Swapping residues in a nanobody against an HI0074 family protein

The target is a bacterial nucleotidyltransferase substrate binding protein of the HI0074 family.

Target sequence: MQDIRWQQRFNNFTRVFQTLTEAVELAQTRELTKLEQQGLIQSFEFTHELAWNVLKDYLQYQGITDLTGSRDATRAAFKNGLIEQGEDWMKMIAARNKTSHTYNLNVATAVAEDILNRFYPAFASMATKFTELSEQQDIDP

Starting nanobody, numbered sequentially: DVQLQASGGGSVQAGGSLRLSCVASQNVRDFPTIGWYRQVPGSQRERVALIIVSIILYAGSVEGRFTISRDNAKNSIYLQMNNLKPEDSAVYYCRAKDDNNYWGQGTQVTVSS

Predicted structure:
Amino acid sequence: MQDIRWQQRFNNFTRVFQTLTEAVELAQTRELTKLEQQGLIQSFEFTHELAWNVLKDYLQYQGITDLTGSRDATRAAFKNGLIEQGEDWMKMIAARNKTSHTYNLNVATAVAEDILNRFYPAFASMATKFTELSEQQDIDP
Amino acid sequence: DVQLQASGGGSVQAGGSLRLSCVASQNVRDFPTIGWYRQVPGSQRERVALIIVSIILYAGSVEGRFTISRDNAKNSIYLQMNNLKPEDSAVYYCRAKDDNNYWGQGTQVTVSS
Repeated sequence: MQDIRWQQRFNNFTRVFQTLTEAVELAQTRELTKLEQQGLIQSFEFTHELAWNVLKDYLQYQGITDLTGSRDATRAAFKNGLIEQGEDWMKMIAARNKTSHTYNLNVATAVAEDILNRFYPAFASMATKFTELSEQQDIDP
Repeated sequence: DVQLQASGGGSVQAGGSLRLSCVASQNVRDFPTIGWYRQVPGSQRERVALIIVSIILYAGSVEGRFTISRDNAKNSIYLQMNNLKPEDSAVYYCRAKDDNNYWGQGTQVTVSS
């Protein structure tokens, strides 16, 4: 088996991140409709789910195995220098809790703004870091 | 299988410009990561410029002088190289990555004093 679990998960993350990026770029050109705003939020949720699992998979690959969820994985990833903006990453977890179960326009609008201004840049930073880590595996003799 | 065809290399004097092109057999939009790397004989291949989805990264030694871009309609990746220096001389390889790594065959850039 040549594929490593965190690398496979990271590849999937980049595909979902591309979808989120399209929604973010649309929002930068015009106001989103309510349907599009829900699409942005859903894309964020998928992106975050894959992102924290990439963090967990990488940490487990490095021998850190006592991780019991997104909050633990996020804290350990920050401690180990895999992500920056730890406060923004913790806000992602809170944002997903706020948007589950019930549509609320004020909540959805606030979460959408955080996605554009805080969460998307944090995902971009992670994408950069893990691309560099992946390159070490791809081109290391 | 994905094929990448690199071109645009050549010889130029220091301070000159070159534009490298890389044509893919598939839509370049399908690859979250695309970029240019270079290698001097006896050294490791090094990253020059990368597009990760929407993020553009440059090696510090080329920042401000080189510009990576893509044209999805032409399935092409470009590297505009301005103010070239002798230390930029290398074989330049384009790369596209999804679950797999695909490399172009390389194009030689030679910058003379």

Every structure and outcome here is a computed prediction, with no experiment to confirm it.

1. Does swapping S to L at position 54, I to V at 55 and D to S at 99 hurt the nanobody's binding? Result: Yes, predicted binding suffers badly. Originally, S54 hydrogen bonds to target Y120, I55 rests against target A124, and D99 engages target N11 and R15. The variant cannot be placed reliably, and no single swap can be blamed. The starting design remains the incumbent, the best so far.

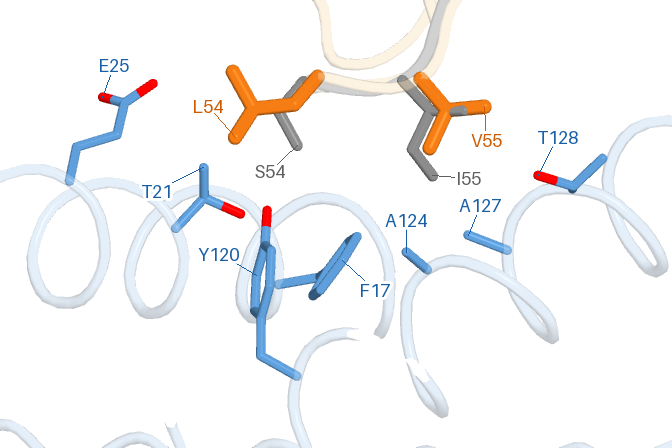
The swaps to L54 and V55 near target Y120 and A124, with old side chains gray, new ones orange and target residues blue. Dashes in these pictures mark polar contacts in a single prediction; the discussion ignores those that don't recur across predictions.

2. Is the variant with D to Y at position 99 a poorer binder than the incumbent? Result: No, it is predicted to bind better. This CDR3 residue trades a hydrogen bond to target N11 and a salt bridge with R15 for packing against N11, N12 and R15, plus a hydrogen bond to N12. The ring's broader coverage may explain the gain, along with a new backbone hydrogen bond between binder D30 and target R15. Y99 carries forward.

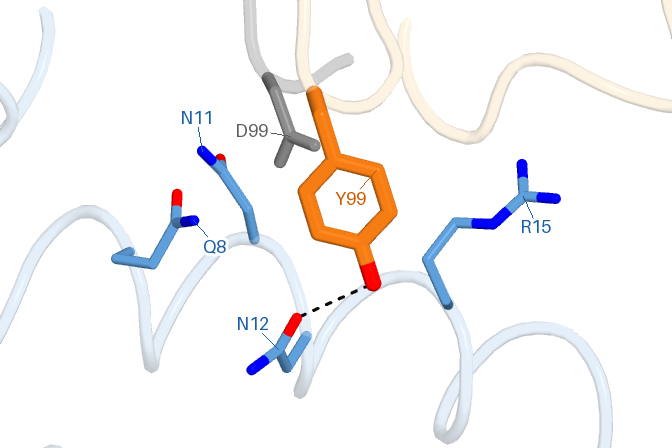
D to Y at position 99, beside target N11, N12 and R15.

3. Does the variant with L to R at position 57 bind more tightly than the incumbent? Result: No, modelled binding is essentially unchanged. Either side chain at this CDR2 position leans on target T128, so arginine's hydrocarbon stem probably stands in for leucine. L57 stays.

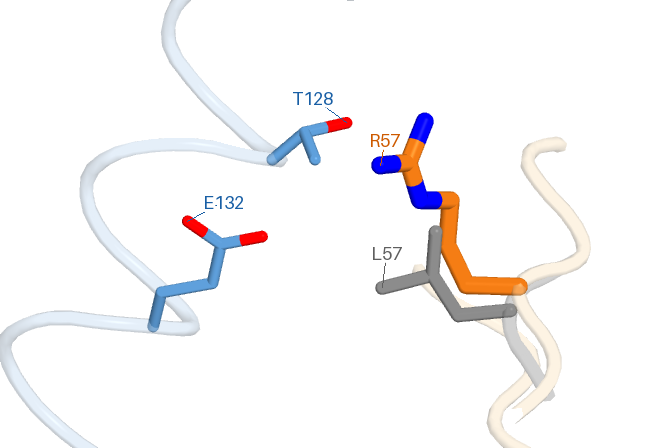
L to R at position 57, near target T128 and E132.

4. Is the nanobody a worse binder after R to Y at position 95? Result: No, it is expected to bind about the same. CDR3 loses a salt bridge to target E135, and the tyrosine finds no lasting partner. Framework R47 gains packing against that glutamate, which may compensate. R95 stays.

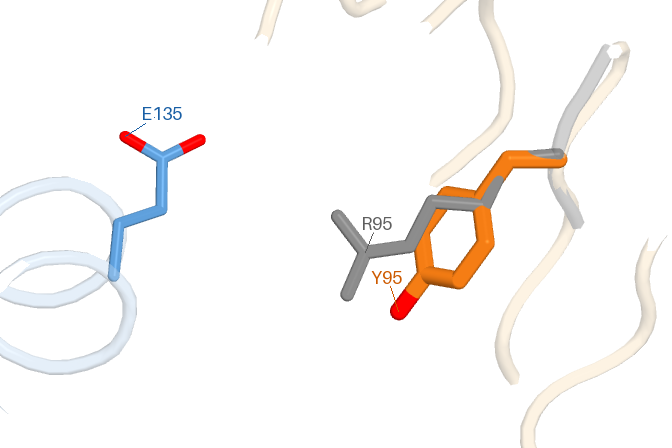
R to Y at position 95, near target E135.

5. Does swapping P to S at position 32, S to W at 54 and Y to T at 99 hurt binding? Result: Yes, computed binding falls sharply. The incumbent uses these residues to reach target T14 and R15, Y120, and the patch around N11, respectively. The variant has no dependable docked arrangement, leaving the cause unresolved, and is dropped.

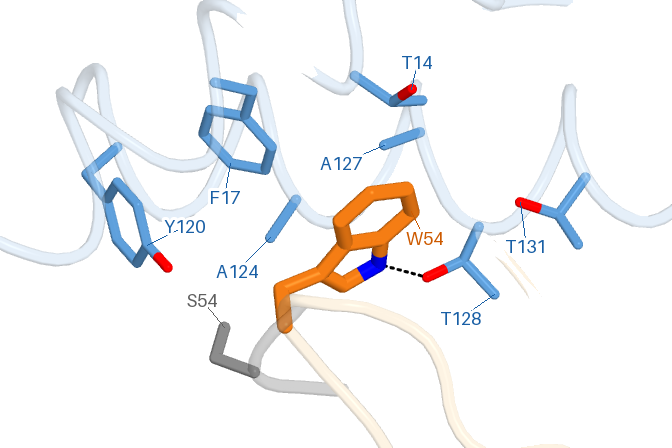
S to W at position 54, with target F17, Y120 and A124.

6. Is the variant with only S to L at position 54 a poorer binder? Result: Yes, a far poorer one in the prediction. This CDR2 swap alone leaves the binding position uncertain, so it could account for the first variant's outcome. Leucine cannot replace serine's hydrogen bond to target Y120 and may be too bulky here. S54 stays.

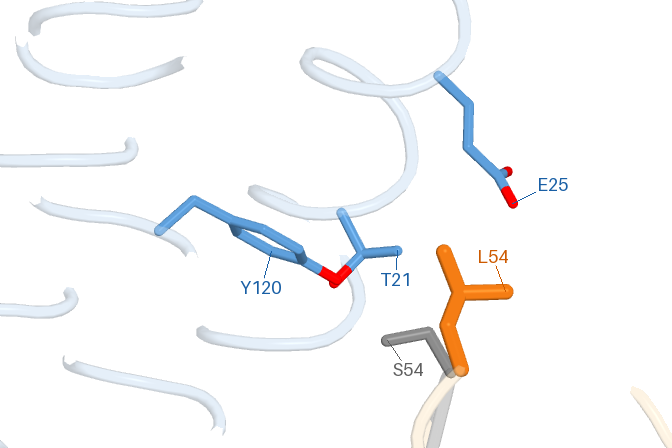
S to L at position 54, near target T21, E25 and Y120.

7. Does D to G at position 30 make the nanobody bind more tightly? Result: No, predicted binding hardly moves. The hydrogen bond to target R15 involves backbone and survives, suggesting that this CDR1 side chain is dispensable. G30 gains a backbone hydrogen bond to target Q18 while binder R29 loses one. D30 stays.

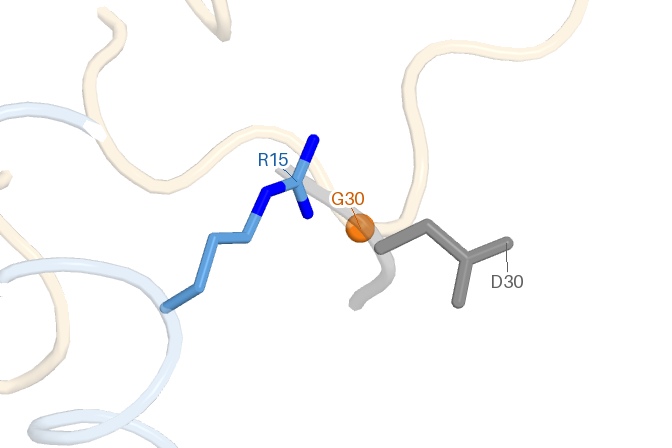
D to G at position 30, beside target R15.

8. Is the nanobody a worse binder after R to Y at position 29 and N to I at 101? Result: No, it is modelled to bind better. Y29 keeps the backbone hydrogen bond to target Q18. I101 settles against target D138, which asparagine only grazed, and binder K97 gains a hydrogen bond to target S134. The new contacts hint at CDR3, but neither swap is tested alone. Both carry forward.

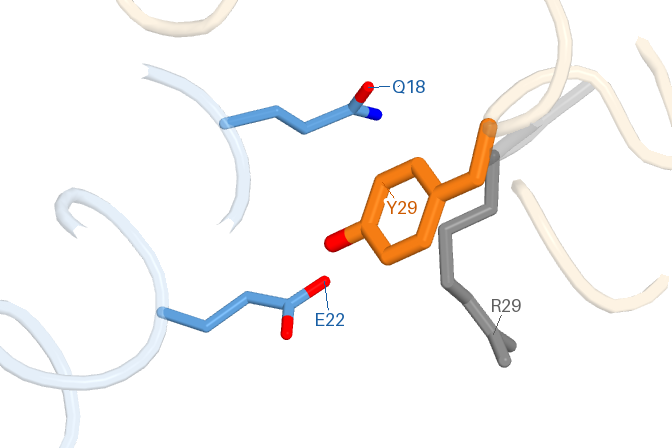
R to Y at position 29, near target Q18 and E22.

9. Does P to L at position 32 hurt binding? Result: No, computed binding is essentially unchanged. Leucine keeps proline's packing against target T14 and R15 and adds N11. However, binder D98 loses a salt bridge to target R15 and Y99 loses packing against target N12, perhaps cancelling the gain. The incumbent keeps P32.

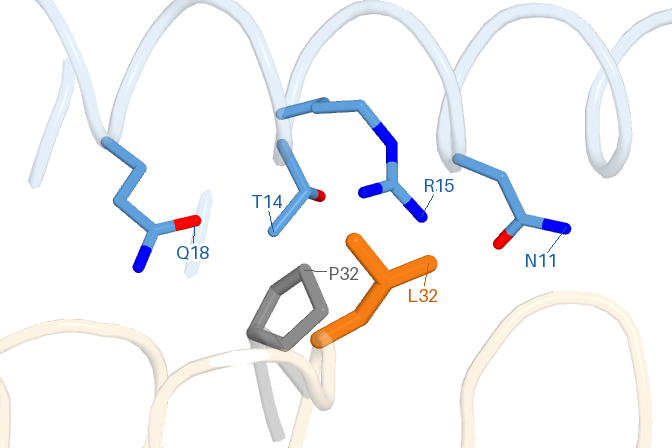
P to L at position 32, beside target N11, T14 and R15.

10. Is the variant with R to E at position 95 a poorer binder? Result: Yes, it is predicted to be much poorer. The incumbent's arginine pairs with target E135, whereas the variant has no reliable placement. Since neutral tyrosine is tolerated here, repulsion from target E135 and D138 is a likelier cause than the missing salt bridge. R95 stays.

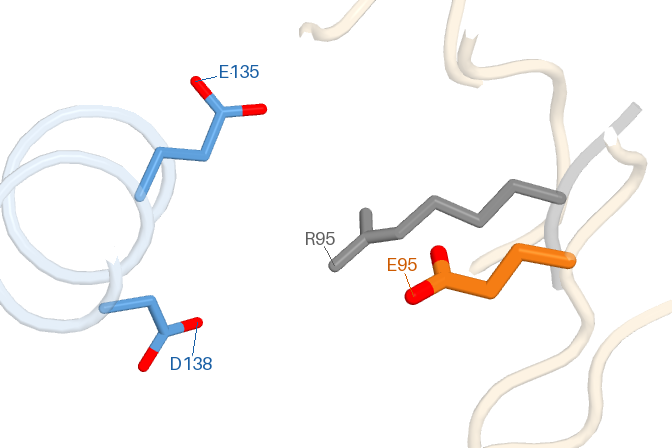
R to E at position 95, near target E135 and D138.

11. Does the variant with L to F at position 50 bind more tightly? Result: No, modelled binding is far weaker. Both side chains merely brush target T131 and E135, so direct contacts explain little. Binder V53 gains packing against target T14, while R47 loses its salt bridge to target E132, hinting that the ring disturbs its surroundings. L50 stays.

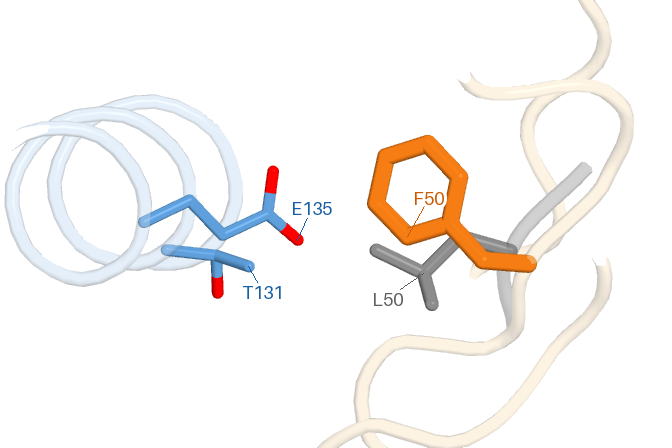
L to F at position 50, near target T131 and E135.

12. Is the nanobody a worse binder after I to Y at position 52? Result: No, it is expected to bind better. Isoleucine rests on target T131, whereas tyrosine reaches F10, T14, F17 and A127 and hydrogen bonds to T14. A hydroxyl-tipped ring seems to suit this largely hydrophobic helical patch, outweighing contacts lost at binder positions 29, 98 and 99. Y52 carries forward.

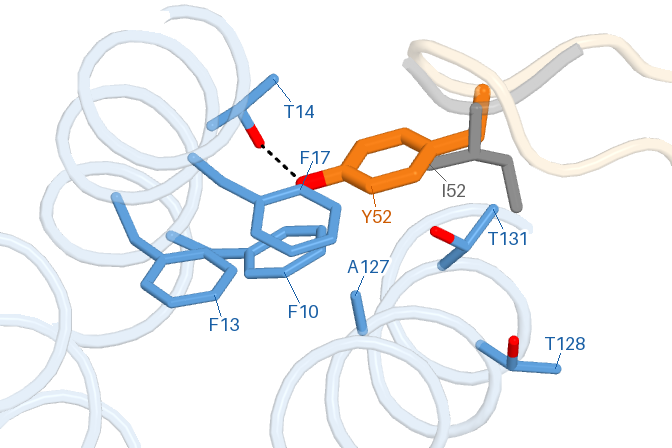
I to Y at position 52, among target F10, T14, F17, A127 and T131.

13. Does swapping Y to M at position 52, Y to T at 99 and I to V at 101 hurt binding? Result: Yes, predicted binding drops steeply. M52 loses target F10 and the hydrogen bond to T14. The shorter T99 scarcely reaches target N11 and R15, and V101 only skims target D138. All three losses may contribute, and the incumbent stands.

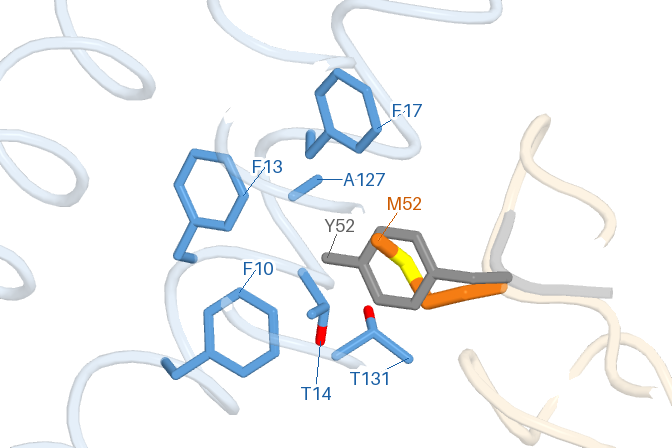
Y to M at position 52, with target F10, T14, F17 and A127.

14. Is the variant with P to R at position 32 and Y to F at 52 a poorer binder? Result: Yes, far poorer as computed. Lacking the hydroxyl, F52 leaves target F10, T14 and F17 and lies against A127, T128 and T131. R32 loses target R15 but reaches F10, N11 and S134. The missing hydrogen bond or competition from arginine could be responsible. Neither swap is kept.

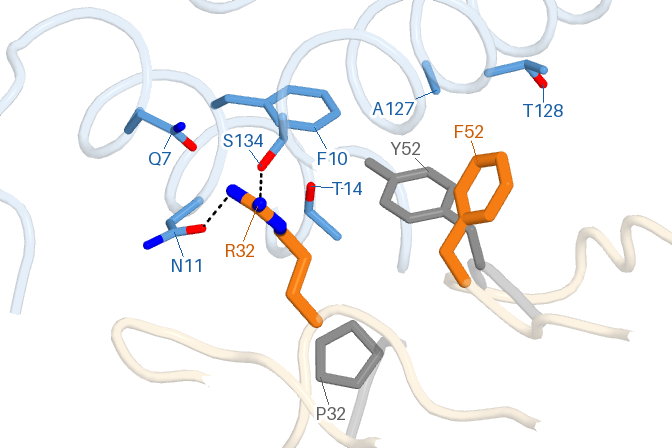
The swaps to R32 and F52, with target F10, N11, T14, A127 and S134.

15. Does the variant with P to L at position 32, I to V at 34 and Y to D at 99 bind more tightly? Result: Yes, it is predicted to bind more tightly. L32 adds packing against target N11, and D99 recovers its hydrogen bond to N11 and salt bridge with R15. Position 34 has no consistent target contact either way, though binder L50 now presses on target T131. Earlier, L32 alone is neutral and Y99 beats D99, so the gain may depend on V34 or on the combination. All three carry forward.

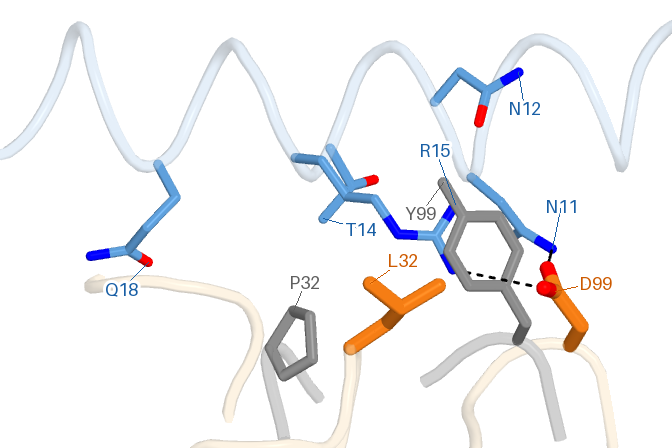
The swaps to L32 and D99, beside target N11, T14 and R15.

16. Is the nanobody a worse binder after Y to H at position 52, V to M at 53 and L to N at 57? Result: Yes, modelled binding is far worse. In the incumbent, Y52 covers its hydrophobic patch, V53 meets target F17, Q18 and T21, and L57 meets target T128 and T131. The variant docks in no convincing way, plausibly because CDR2 becomes more polar and changes shape. It is dropped.

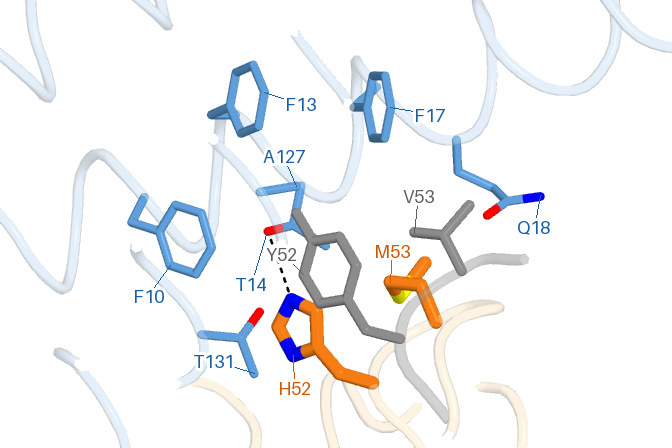
The swaps to H52 and M53, near target F10, T14, F17 and Q18.

17. Does swapping L to N at position 32, L to I at 50 and D to R at 98 hurt binding? Result: Yes, predicted binding weakens greatly. N32 hydrogen bonds to target N11 but loses R15, and I50 nearly loses target T131. R98 turns a faint contact with target N11 into a backbone hydrogen bond. Reduced packing or positive charge near target R15 may be the cost, and the incumbent stands.

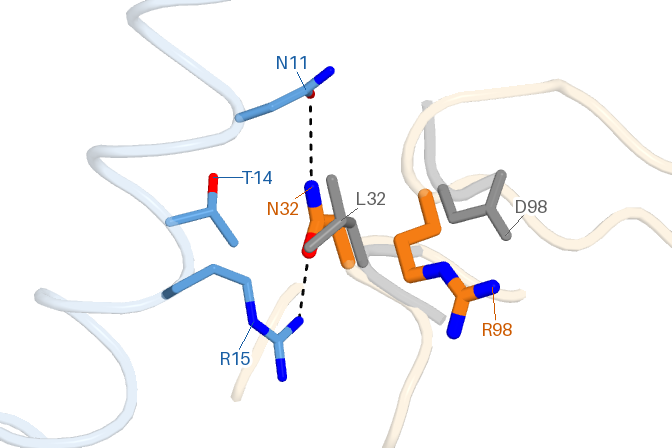
The swaps to N32 and R98, beside target N11, T14 and R15.

The best design is variant 15, which differs from the start by Y29, L32, V34, Y52 and I101. It is predicted to bind far better than the starting nanobody, with a confidently modelled interface.

Final sequence: DVQLQASGGGSVQAGGSLRLSCVASQNVYDFLTVGWYRQVPGSQRERVALIYVSIILYAGSVEGRFTISRDNAKNSIYLQMNNLKPEDSAVYYCRAKDDNIYWGQGTQVTVSS

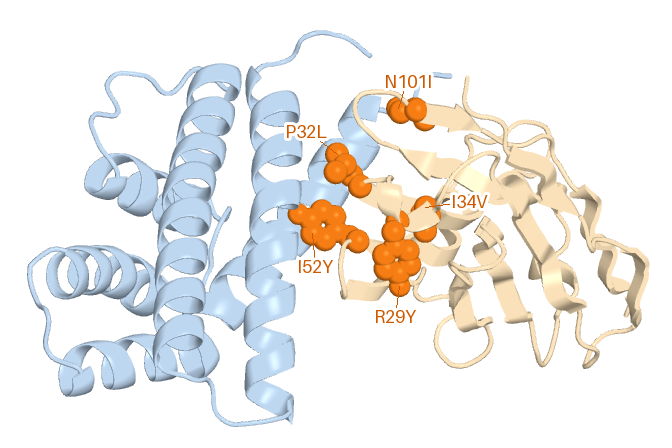
The final complex, with the target pale blue, the binder pale orange and side chains that differ from the start as orange spheres.

What does this target want? The predictions favor a largely hydrophobic CDR2 against its helices: tyrosine at 52 to pack around target F10 and F17 and hydrogen bond to T14, flanked by aliphatic L50, V53, I55 and L57. They also favor small, polar S54, although its hydrogen bond is not among the final contacts.

Around target N11 and R15, proline or leucine serves at binder position 32, and tyrosine or aspartate at 99, depending on context. The target's acidic E132, E135 and D138 are met by positive R47, R95 and K97, supported by a hydrogen bond from Y37 and packing from I101.

The clearest things to avoid are leucine at 54, phenylalanine at 50 and glutamate at 95, each of which sharply weakens predicted binding alone. Every replacement of Y52 also fares badly, though always alongside other swaps.